Substitutions in a two-helix minibinder against a putative molecular chaperone

The target is a putative molecular chaperone, an inactive metal-dependent protease like protein from Verrucomicrobiota.

Target sequence: MPTLRQLLASRAPLLLIDSASSVIHVAVWRATGTEPVRERCEEEAGSGVFRATERALARAGFGLADVRAFAFGEGPGSVLGIRTAAAAIRTWRVVNPAPCFAFRGLEVVAAALARPELALIVDARRDSWHVARAGQELARVPSAELAALAGTLALPEGFRHWTPLPAGAERVPYDLPAALEATADAPFFRETEEPEAFLYDVPGYALWTPKVHQAPDRKS

Starting binder sequence: MDDEDEDEKKIEKVLANFLRYLAKFYYKLAKPTTNPEEVSKIYRKILREAKDFAEDMEEEMEYF

The predicted pose of the binder on its target:
């Protein structure tokens, strides 16, 4: 799995989009060893993704045709934001088939914080939470198990919650481009043919089953 | 109830704005070209992306 440093050495200019939080993060790296052009936007995703990208590319001196690789935050987070960014990249790749690389933003931010006592949590719906720790793969736990997690719970800024927030949780920033630069040698990227939002699975359970498949449960 | 209505309106707005972007993107690509087969291929790919995105948004509404 490539690192940011490896991608910049072989595939600059790199266009990154992460819209998992309430802030749409766009960054363009022009070359290895240069500061990225960054844009952020809190507009709704159907407009904000495109406007932030257009501004970032223009300030970097590029058009979409110049992009050598796309980097895509697959979540977890706002499914609406993530799917919009994925659809935008798939649309652009119709005319510029540059490779696409996905990453999980919580893993990046947890690593960048470099605080092994922190468990970053985001509401995963269905009475569960995504959990990220420095140097560990993303996990998913039931809400009832949050209190048993070692260390301090941390809440990244800009994520929606449907269940009550645990007491004593620390607030942390979700500055994805900065977090990636702080972890430039970590192998967070996975090449993908089609960017998609991160799927919701329950660890230790069977694969997702549609409600139509469960119709026999109603016949009694 | 008000939260569910707000989420549905947000999804509809995102979908509408995305589709407007696709239309503009297509017009920029479909300007006169000497290869109508290439324009037709681009059109079909963009239409598939619009369909896939609409299906994604419909699925998201079912989770509310």

Every structure and every binding effect described here was computed by a model, and none was measured in the laboratory.

1. The first round combined Lys13Met + Val14Ile + Tyr21Gln, all on the binder's first helix. Predicted binding was stronger, so all three substitutions passed into the parent. Met13 still touched the target's Glu44, as Lys13 had. Ile14 kept Val14's contacts with target residues Glu44, Leu80 and Thr84 but left Gly46. Tyr21 had lain against the target's Phe50 and hydrogen-bonded to Trp92; Gln21 gave up that bond and touched Ser47 and Phe50. One plausible contributor is the extra hydrophobic bulk of isoleucine beside Leu80, though the three changes were not separated.

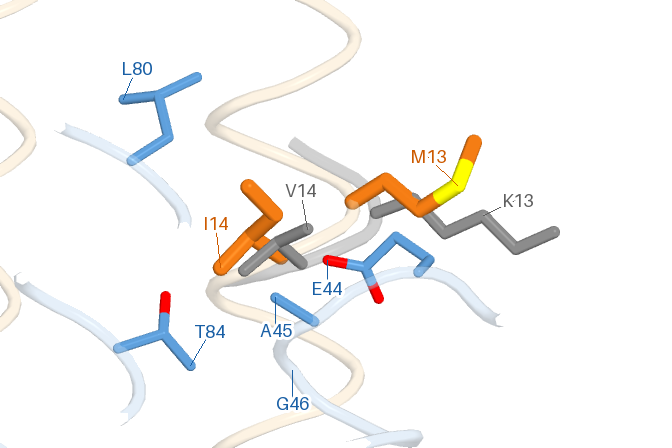
Close-up of Val14Ile and Lys13Met, with the old side chains gray, the new ones orange and target residues Glu44, Ala45, Gly46, Leu80 and Thr84 blue. The close-ups each come from a single predicted structure, whose polar contacts are dashed; some don't hold up in repeat predictions, and the text doesn't count them.

2. The next round joined Asn17Gly on helix 1 to Asp52Arg on helix 2. The pair was predicted to strengthen binding, and both became part of the parent. Asn17 had hydrogen-bonded to the target's Glu44 and touched Gly46 and Ser47, whereas Gly17 kept only faint contact there. Asp52 had no steady partner; Arg52 formed a salt bridge with the target's Glu194, although it also sat near the like-charged Arg90. The new charge pair may have outweighed the contacts lost at position 17, but the round does not show what the glycine did by itself.

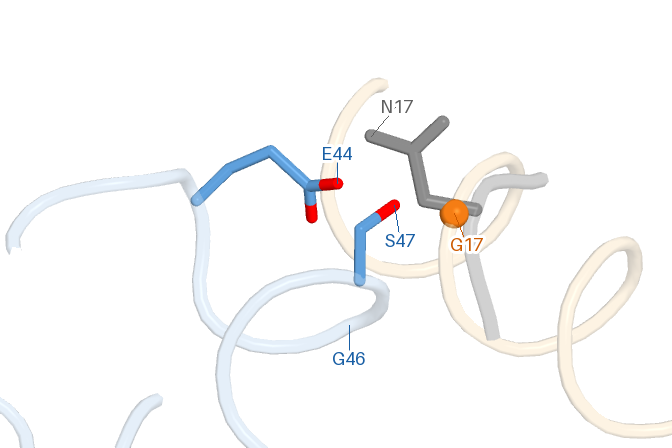
Close-up of Asn17Gly, with target residues Glu44, Gly46 and Ser47.

3. Asp3Glu + Phe25Leu on helix 1 were tried with Arg52Glu on helix 2. Affinity was expected to fall, and the parent stayed as it was. Glu3 did gain a salt bridge with the target's Arg160. Phe25, however, had filled a pocket formed by target residues Leu64, Thr91, Trp92 and Val95, and Leu25 only grazed Thr91 and Trp92. Glu52 lost the salt bridge to Glu194. The smaller, non-aromatic side chain at position 25 probably left that pocket poorly filled, with the charge reversal at position 52 a second possible cause.

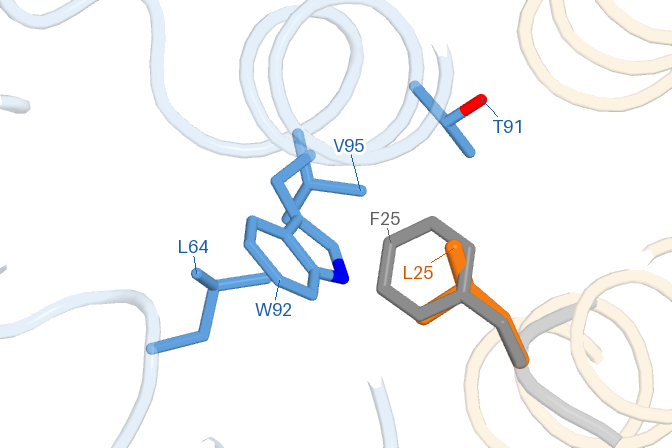
Close-up of Phe25Leu, with target residues Leu64, Thr91, Trp92 and Val95.

4. This round made Asp7Phe on helix 1 and Phe53Leu + Asp56Gln on helix 2. The combination was expected to enhance affinity, and it became the new parent. Asp7 had paired with the target's Arg160; Phe7 gave up that salt bridge and lay against Leu80 instead. Leu53 touched the same target residues as Phe53 had: Arg83, Thr84 and Ala87. Gln56 likewise kept its contact with Arg83, including a hydrogen bond made by the binder's backbone. The clearest change is at position 7, where a hydrophobic ring may suit Leu80 better than an acid did.

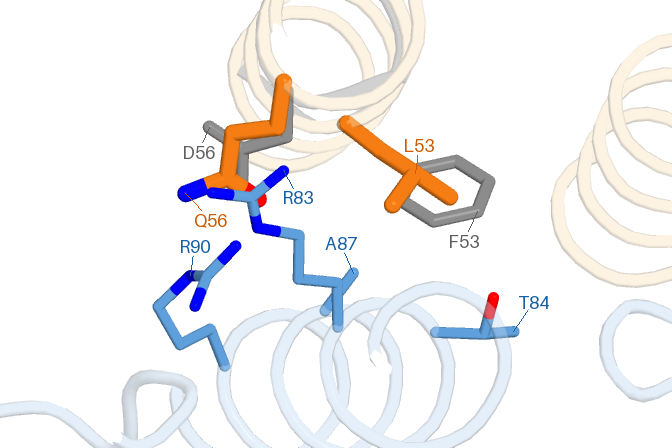
Close-up of Phe53Leu and Asp56Gln, with the old binder laid onto the new pose and target residues Arg83, Thr84, Ala87 and Arg90.

5. Ile14Lys + Gln21Lys on helix 1 came with Arg52Gln on helix 2. Predicted binding was far weaker, and none of the three was kept. In the parent, Ile14 rested on the target's Leu80 and Thr84, Gln21 on Ser47 and Phe50, and Arg52 paired with Glu194 and Glu196. The model did not place the variant reliably, so its new contacts cannot be read. A likely factor is the cost of putting a charged lysine where Ile14 had met Leu80.

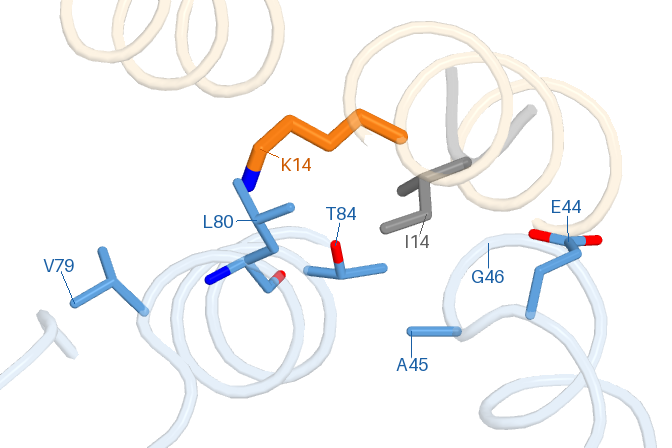
Close-up of Ile14Lys, with the variant laid onto the earlier design's pose and target residues Glu44, Ala45, Gly46, Val79, Leu80 and Thr84.

6. Three helix 2 substitutions followed: Gln56Phe + Met57Trp + Glu60Gln. They were expected to hurt badly, and the parent was retained. Phe56 still touched the target's Arg83 but lost the backbone hydrogen bond to it. Trp57 stayed on Leu80, as Met57 had. Glu60 had formed salt bridges with the target's Arg83 and Arg125 and touched Val79 and Leu80, while Gln60 held no steady contact. Loss of the negative charge beside two arginines is a reasonable partial explanation, but the bulky changes next to it cannot be ruled out.

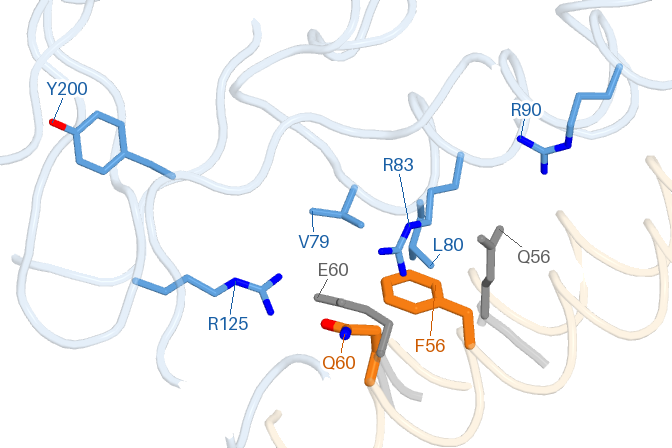
Close-up of Glu60Gln and Gln56Phe, with target residues Val79, Leu80, Arg83, Arg90, Arg125 and Tyr200.

7. Phe25Tyr on helix 1 was paired with Glu49Trp on helix 2. The result was a much weaker predicted interaction, and the parent went on unchanged. Phe25 had sat among the target's Leu64, Thr91, Trp92 and Val95, and Glu49 had made a salt bridge with Arg90. With no reliable modelled placement for the variant, the contacts do not reveal which change did the damage. Tyrosine's added hydroxyl may be unwelcome in a largely hydrophobic pocket, and tryptophan removes the charge that had faced Arg90.

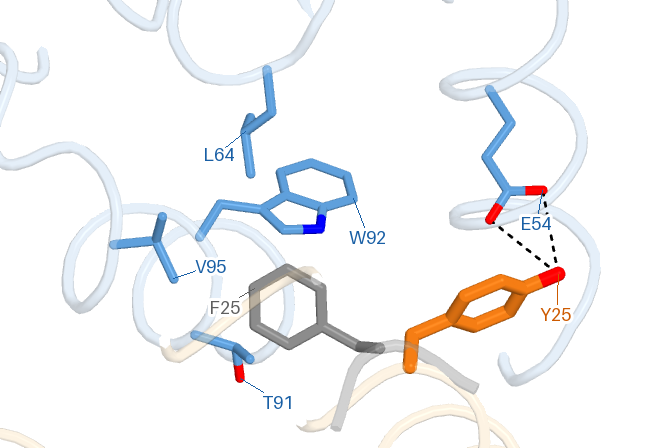
Close-up of Phe25Tyr, with target residues Glu54, Leu64, Thr91, Trp92 and Val95.

8. Gly17Asn on helix 1 and Glu37Lys + Leu53Phe on helix 2 were tested together, the first and last restoring the starting residues. The trio was predicted to weaken binding and was not adopted. Asn17 recovered its hydrogen bond to the target's Glu44 and its contacts with Gly46 and Ser47. Position 37 had no steady target contact before or after, and Phe53 touched the same Arg83, Thr84 and Ala87 as Leu53. The contacts therefore do not explain the loss; if anything, they would have suggested a gain.

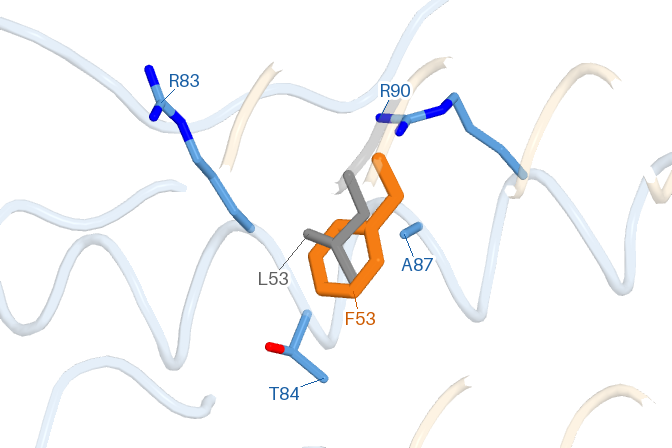
Close-up of Leu53Phe, with target residues Arg83, Thr84, Ala87 and Arg90.

9. Gln21Glu on helix 1 was combined with Ile42Val + Gln56Glu on helix 2. Predicted binding was essentially unchanged, so the existing parent stood. Glu21 kept the contacts with the target's Ser47 and Phe50 and added a salt bridge with Arg51, and Glu56 added one with Arg90. Val42, by contrast, had a looser hold on Val94 and Val95 than Ile42. The new charge pairs may have been offset by the smaller side chain at position 42.

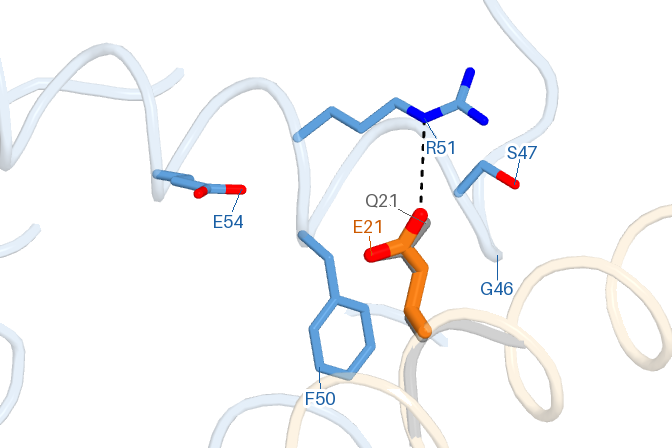
Close-up of Gln21Glu, with target residues Gly46, Ser47, Phe50, Arg51 and Glu54.

10. Phe25Thr on helix 1 was joined by Leu53Asn + Gln56Glu on helix 2. This set was expected to reduce affinity sharply, and the parent was left alone. Phe25 had occupied the Leu64, Thr91, Trp92 and Val95 pocket of the target, while Leu53 had covered Arg83, Thr84 and Ala87. The variant had no dependable modelled pose, so its replacement contacts are unknown. Two hydrophobic side chains had become small or polar, which probably stripped away much of the greasy contact.

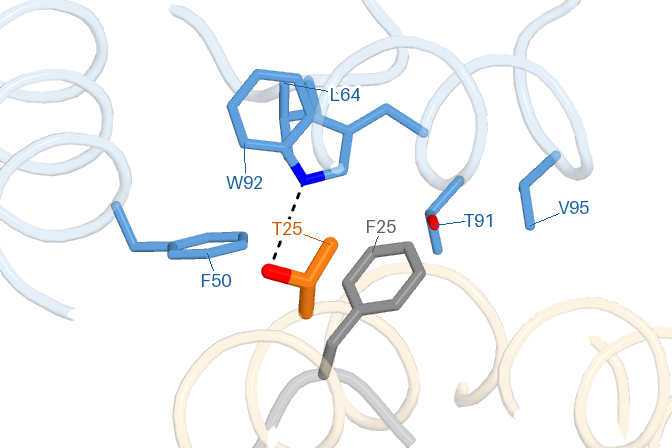
Close-up of Phe25Thr, with target residues Phe50, Leu64, Thr91, Trp92 and Val95.

11. Asp3Tyr + Ile14Gln on helix 1 were made with Gln56Lys on helix 2. Predicted binding dropped by a large margin, and the parent did not change. Tyr3 actually gained contacts with the target's Arg160 and Trp162, including a hydrogen bond to Trp162. Gln14 kept Leu80 but lost Thr84, and Lys56 held the same contacts with Arg83 as Gln56. Placing a polar amide against Leu80 is one likely cost, and the fresh contacts at position 3 did not make up the deficit.

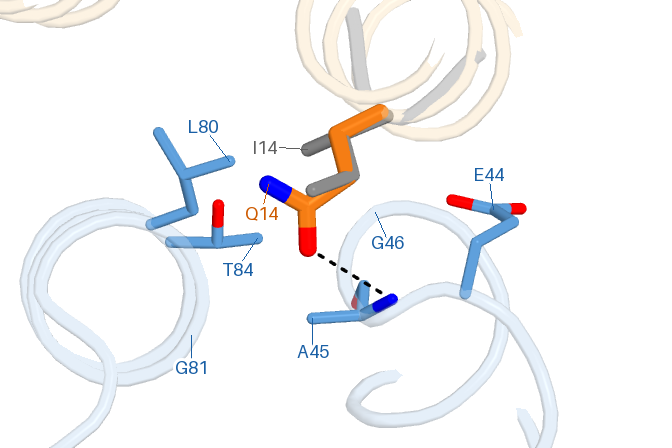
Close-up of Ile14Gln, with target residues Glu44, Ala45, Gly46, Leu80, Gly81 and Thr84.

12. Phe7Tyr + Lys24Ala on helix 1 were introduced with Glu49Gln on helix 2. The set was expected to help, and the parent now carried all three. Tyr7 kept the contact with the target's Leu80 and reached Trp162 as well. Position 24 had no steady target contact with either residue. Gln49 replaced the salt bridge to Arg90 with a hydrogen bond while still lying against it. The added aromatic contact with Trp162 may have contributed, though the round does not isolate it.

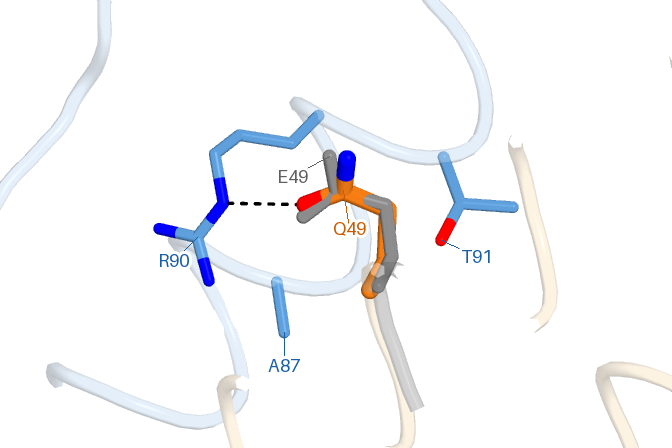
Close-up of Glu49Gln, with target residues Ala87, Arg90 and Thr91.

13. Tyr7Phe + Tyr26Ala + Leu29Phe, all on helix 1, came next. Binding was predicted to weaken, and the parent remained in place. Phe7 kept the target's Leu80 but lost Trp162, and the binder's Phe64 lost its contact with Trp162 too. Tyr26 and Ala26 had no steady target contact, and Phe29 still touched Val95 as Leu29 had. Losing the contacts around Trp162 is the most visible possible reason.

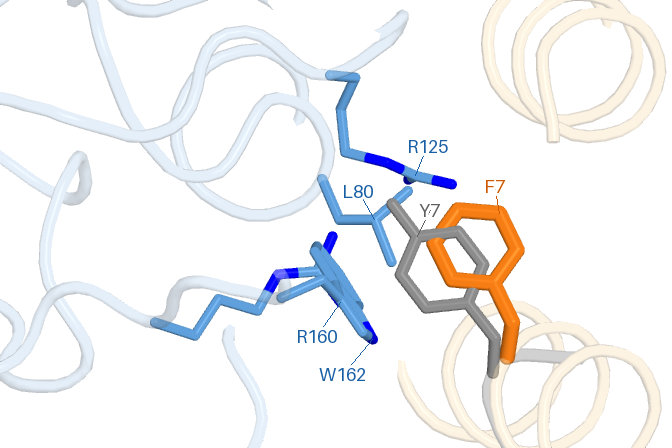
Close-up of Tyr7Phe, with target residues Leu80, Arg125, Arg160 and Trp162.

14. Ile14Met + Phe25Trp on helix 1 were tried with Tyr63Phe near the end of helix 2. The outcome was weaker predicted binding, and the substitutions were dropped. Met14 kept the target's Ala45 and Leu80 but lost Thr84. Trp25 held Trp92 and shifted to Phe50 and Glu54, leaving Leu64, Thr91 and Val95. Phe63 lost the backbone hydrogen bond to Arg126 and most of its other contact. Tryptophan may simply be too large for the pocket that had accepted Phe25.

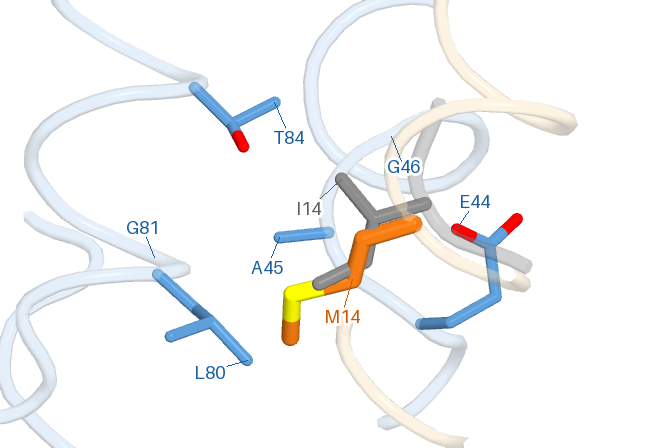
Close-up of Ile14Met, with target residues Glu44, Ala45, Gly46, Leu80, Gly81 and Thr84.

15. Ile11Val + Ala16Gly on helix 1 accompanied Arg48Glu on helix 2. They were expected to hurt, and the parent was kept. Val11 had only a light touch on the target's Leu80, where Ile11 had rested firmly. Positions 16 and 48 made no steady target contact in either version. Elsewhere, Tyr7 lost Trp162 and Tyr63 lost Arg126, while Asp3 gained a salt bridge with Arg160. Valine's smaller side chain is a plausible source of part of the loss.

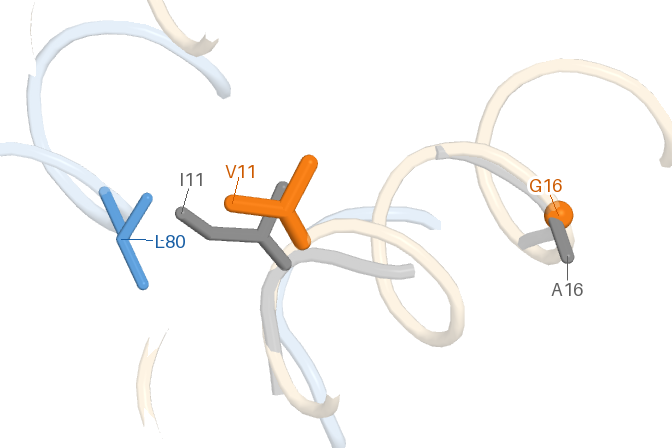
Close-up of Ile11Val and Ala16Gly, with target residue Leu80.

16. Tyr7Phe + Leu29Phe on helix 1 returned, now with Met57Leu on helix 2. Affinity was again expected to drop, leaving the parent as before. Phe7 stayed on the target's Leu80 without reaching Trp162, Phe29 had only slight contact with Val95, and Leu57 kept Leu80. As a group, the changes also cost Phe64 its contact with Trp162 and Tyr63 its backbone hydrogen bond to Arg126. The weaker aromatic contact around Trp162 again offers a possible explanation.

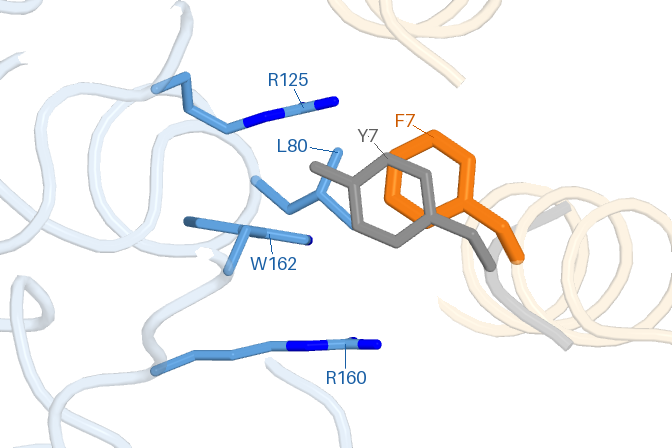
Close-up of Tyr7Phe, with target residues Leu80, Arg125, Arg160 and Trp162.

17. Gln21Glu + Leu29Phe on helix 1 were combined with Met57Leu on helix 2. The model predicted weaker binding, and the parent was not replaced. Glu21 again made a salt bridge with the target's Arg51, and Leu57 touched Arg83 as well as Leu80. Phe29, however, left Val95 for marginal contact with Leu64. The larger ring may fit poorly where Leu29 had met Val95, a loss that the added charge pair did not repair.

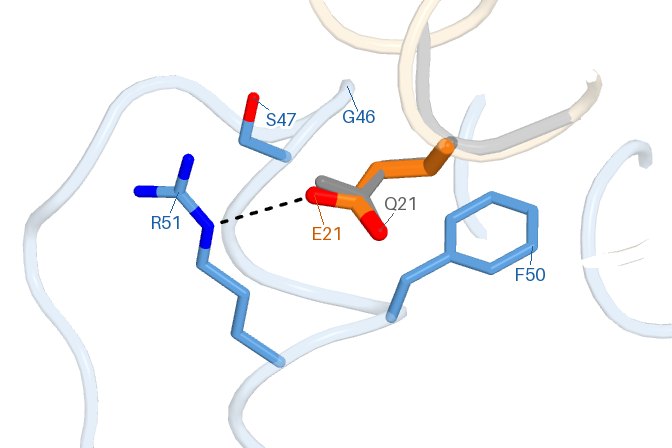
Close-up of Gln21Glu, with target residues Gly46, Ser47, Phe50 and Arg51.

18. The last round placed Leu22Ile on helix 1, Arg52Lys on helix 2 and Phe64Trp in the loop at the end of the chain. There was no meaningful difference in predicted binding, and the parent was retained. Ile22 touched the target's Thr91 less firmly than Leu22. Lys52 kept a salt bridge with Glu196 but not the one with Glu194, and Trp64 moved from Trp162 to Arg160. Keeping a positive charge at position 52 may have helped limit the damage.

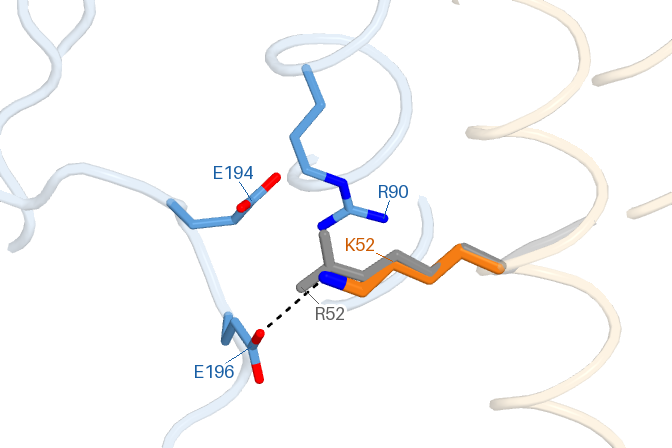
Close-up of Arg52Lys, with target residues Arg90, Glu194 and Glu196.

The best design overall was therefore the parent set in round 12. Its predicted binding was far stronger than that of the starting design, and its interface was modelled with confidence.

Final binder sequence: MDDEDEYEKKIEMILAGFLRQLAAFYYKLAKPTTNPEEVSKIYRKILRQAKRLAEQMEEEMEYF

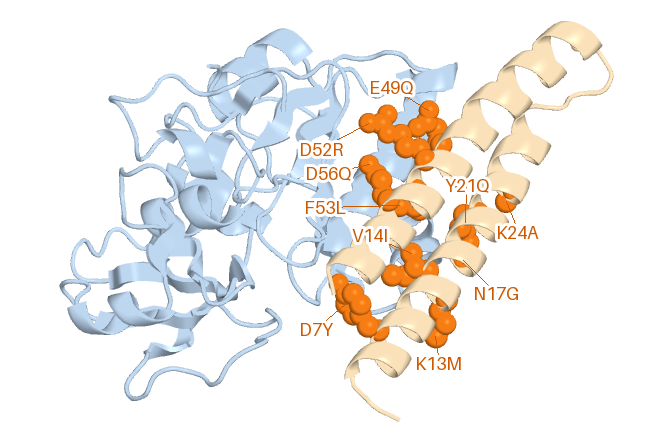
The whole final complex, with the target pale blue, the binder pale orange and the side chains that differ from the start shown as orange spheres.

The predictions favor a binder whose first helix presents a hydrophobic face to this target. Phe25 is central, set among the target's Leu64, Thr91, Trp92 and Val95; leucine, tyrosine, threonine and tryptophan there all came in losing combinations. Ile14 suits the area around Leu80 and Thr84, where lysine and glutamine accompanied large losses and methionine a lesser one. Ile11 and Leu29 also appear worth keeping, since valine at 11 and phenylalanine at 29 appeared only in weaker variants. At position 7 an aromatic residue is favored, with tyrosine preferred to phenylalanine because it can also reach Trp162.

The second helix needs a mixture. Leu53 and Met57 supply hydrophobic contact, and their tested replacements never improved the design. A positive charge at position 52 faces Glu194 and Glu196: arginine and lysine look similar, whereas glutamate and glutamine came with losses. Glu60 offers a negative charge to Arg125, and Gln49 can hydrogen-bond to Arg90.

What the predictions advise against is polar or charged side chains in the hydrophobic contacts, and a poorly matched size in the Phe25 pocket. They also caution against counting contacts alone: Glu21 gained a salt bridge without improving the design, and restoring Asn17 brought back a hydrogen bond in a weaker variant. Because substitutions were always made in groups, each of these preferences is a likelihood, not an isolated effect.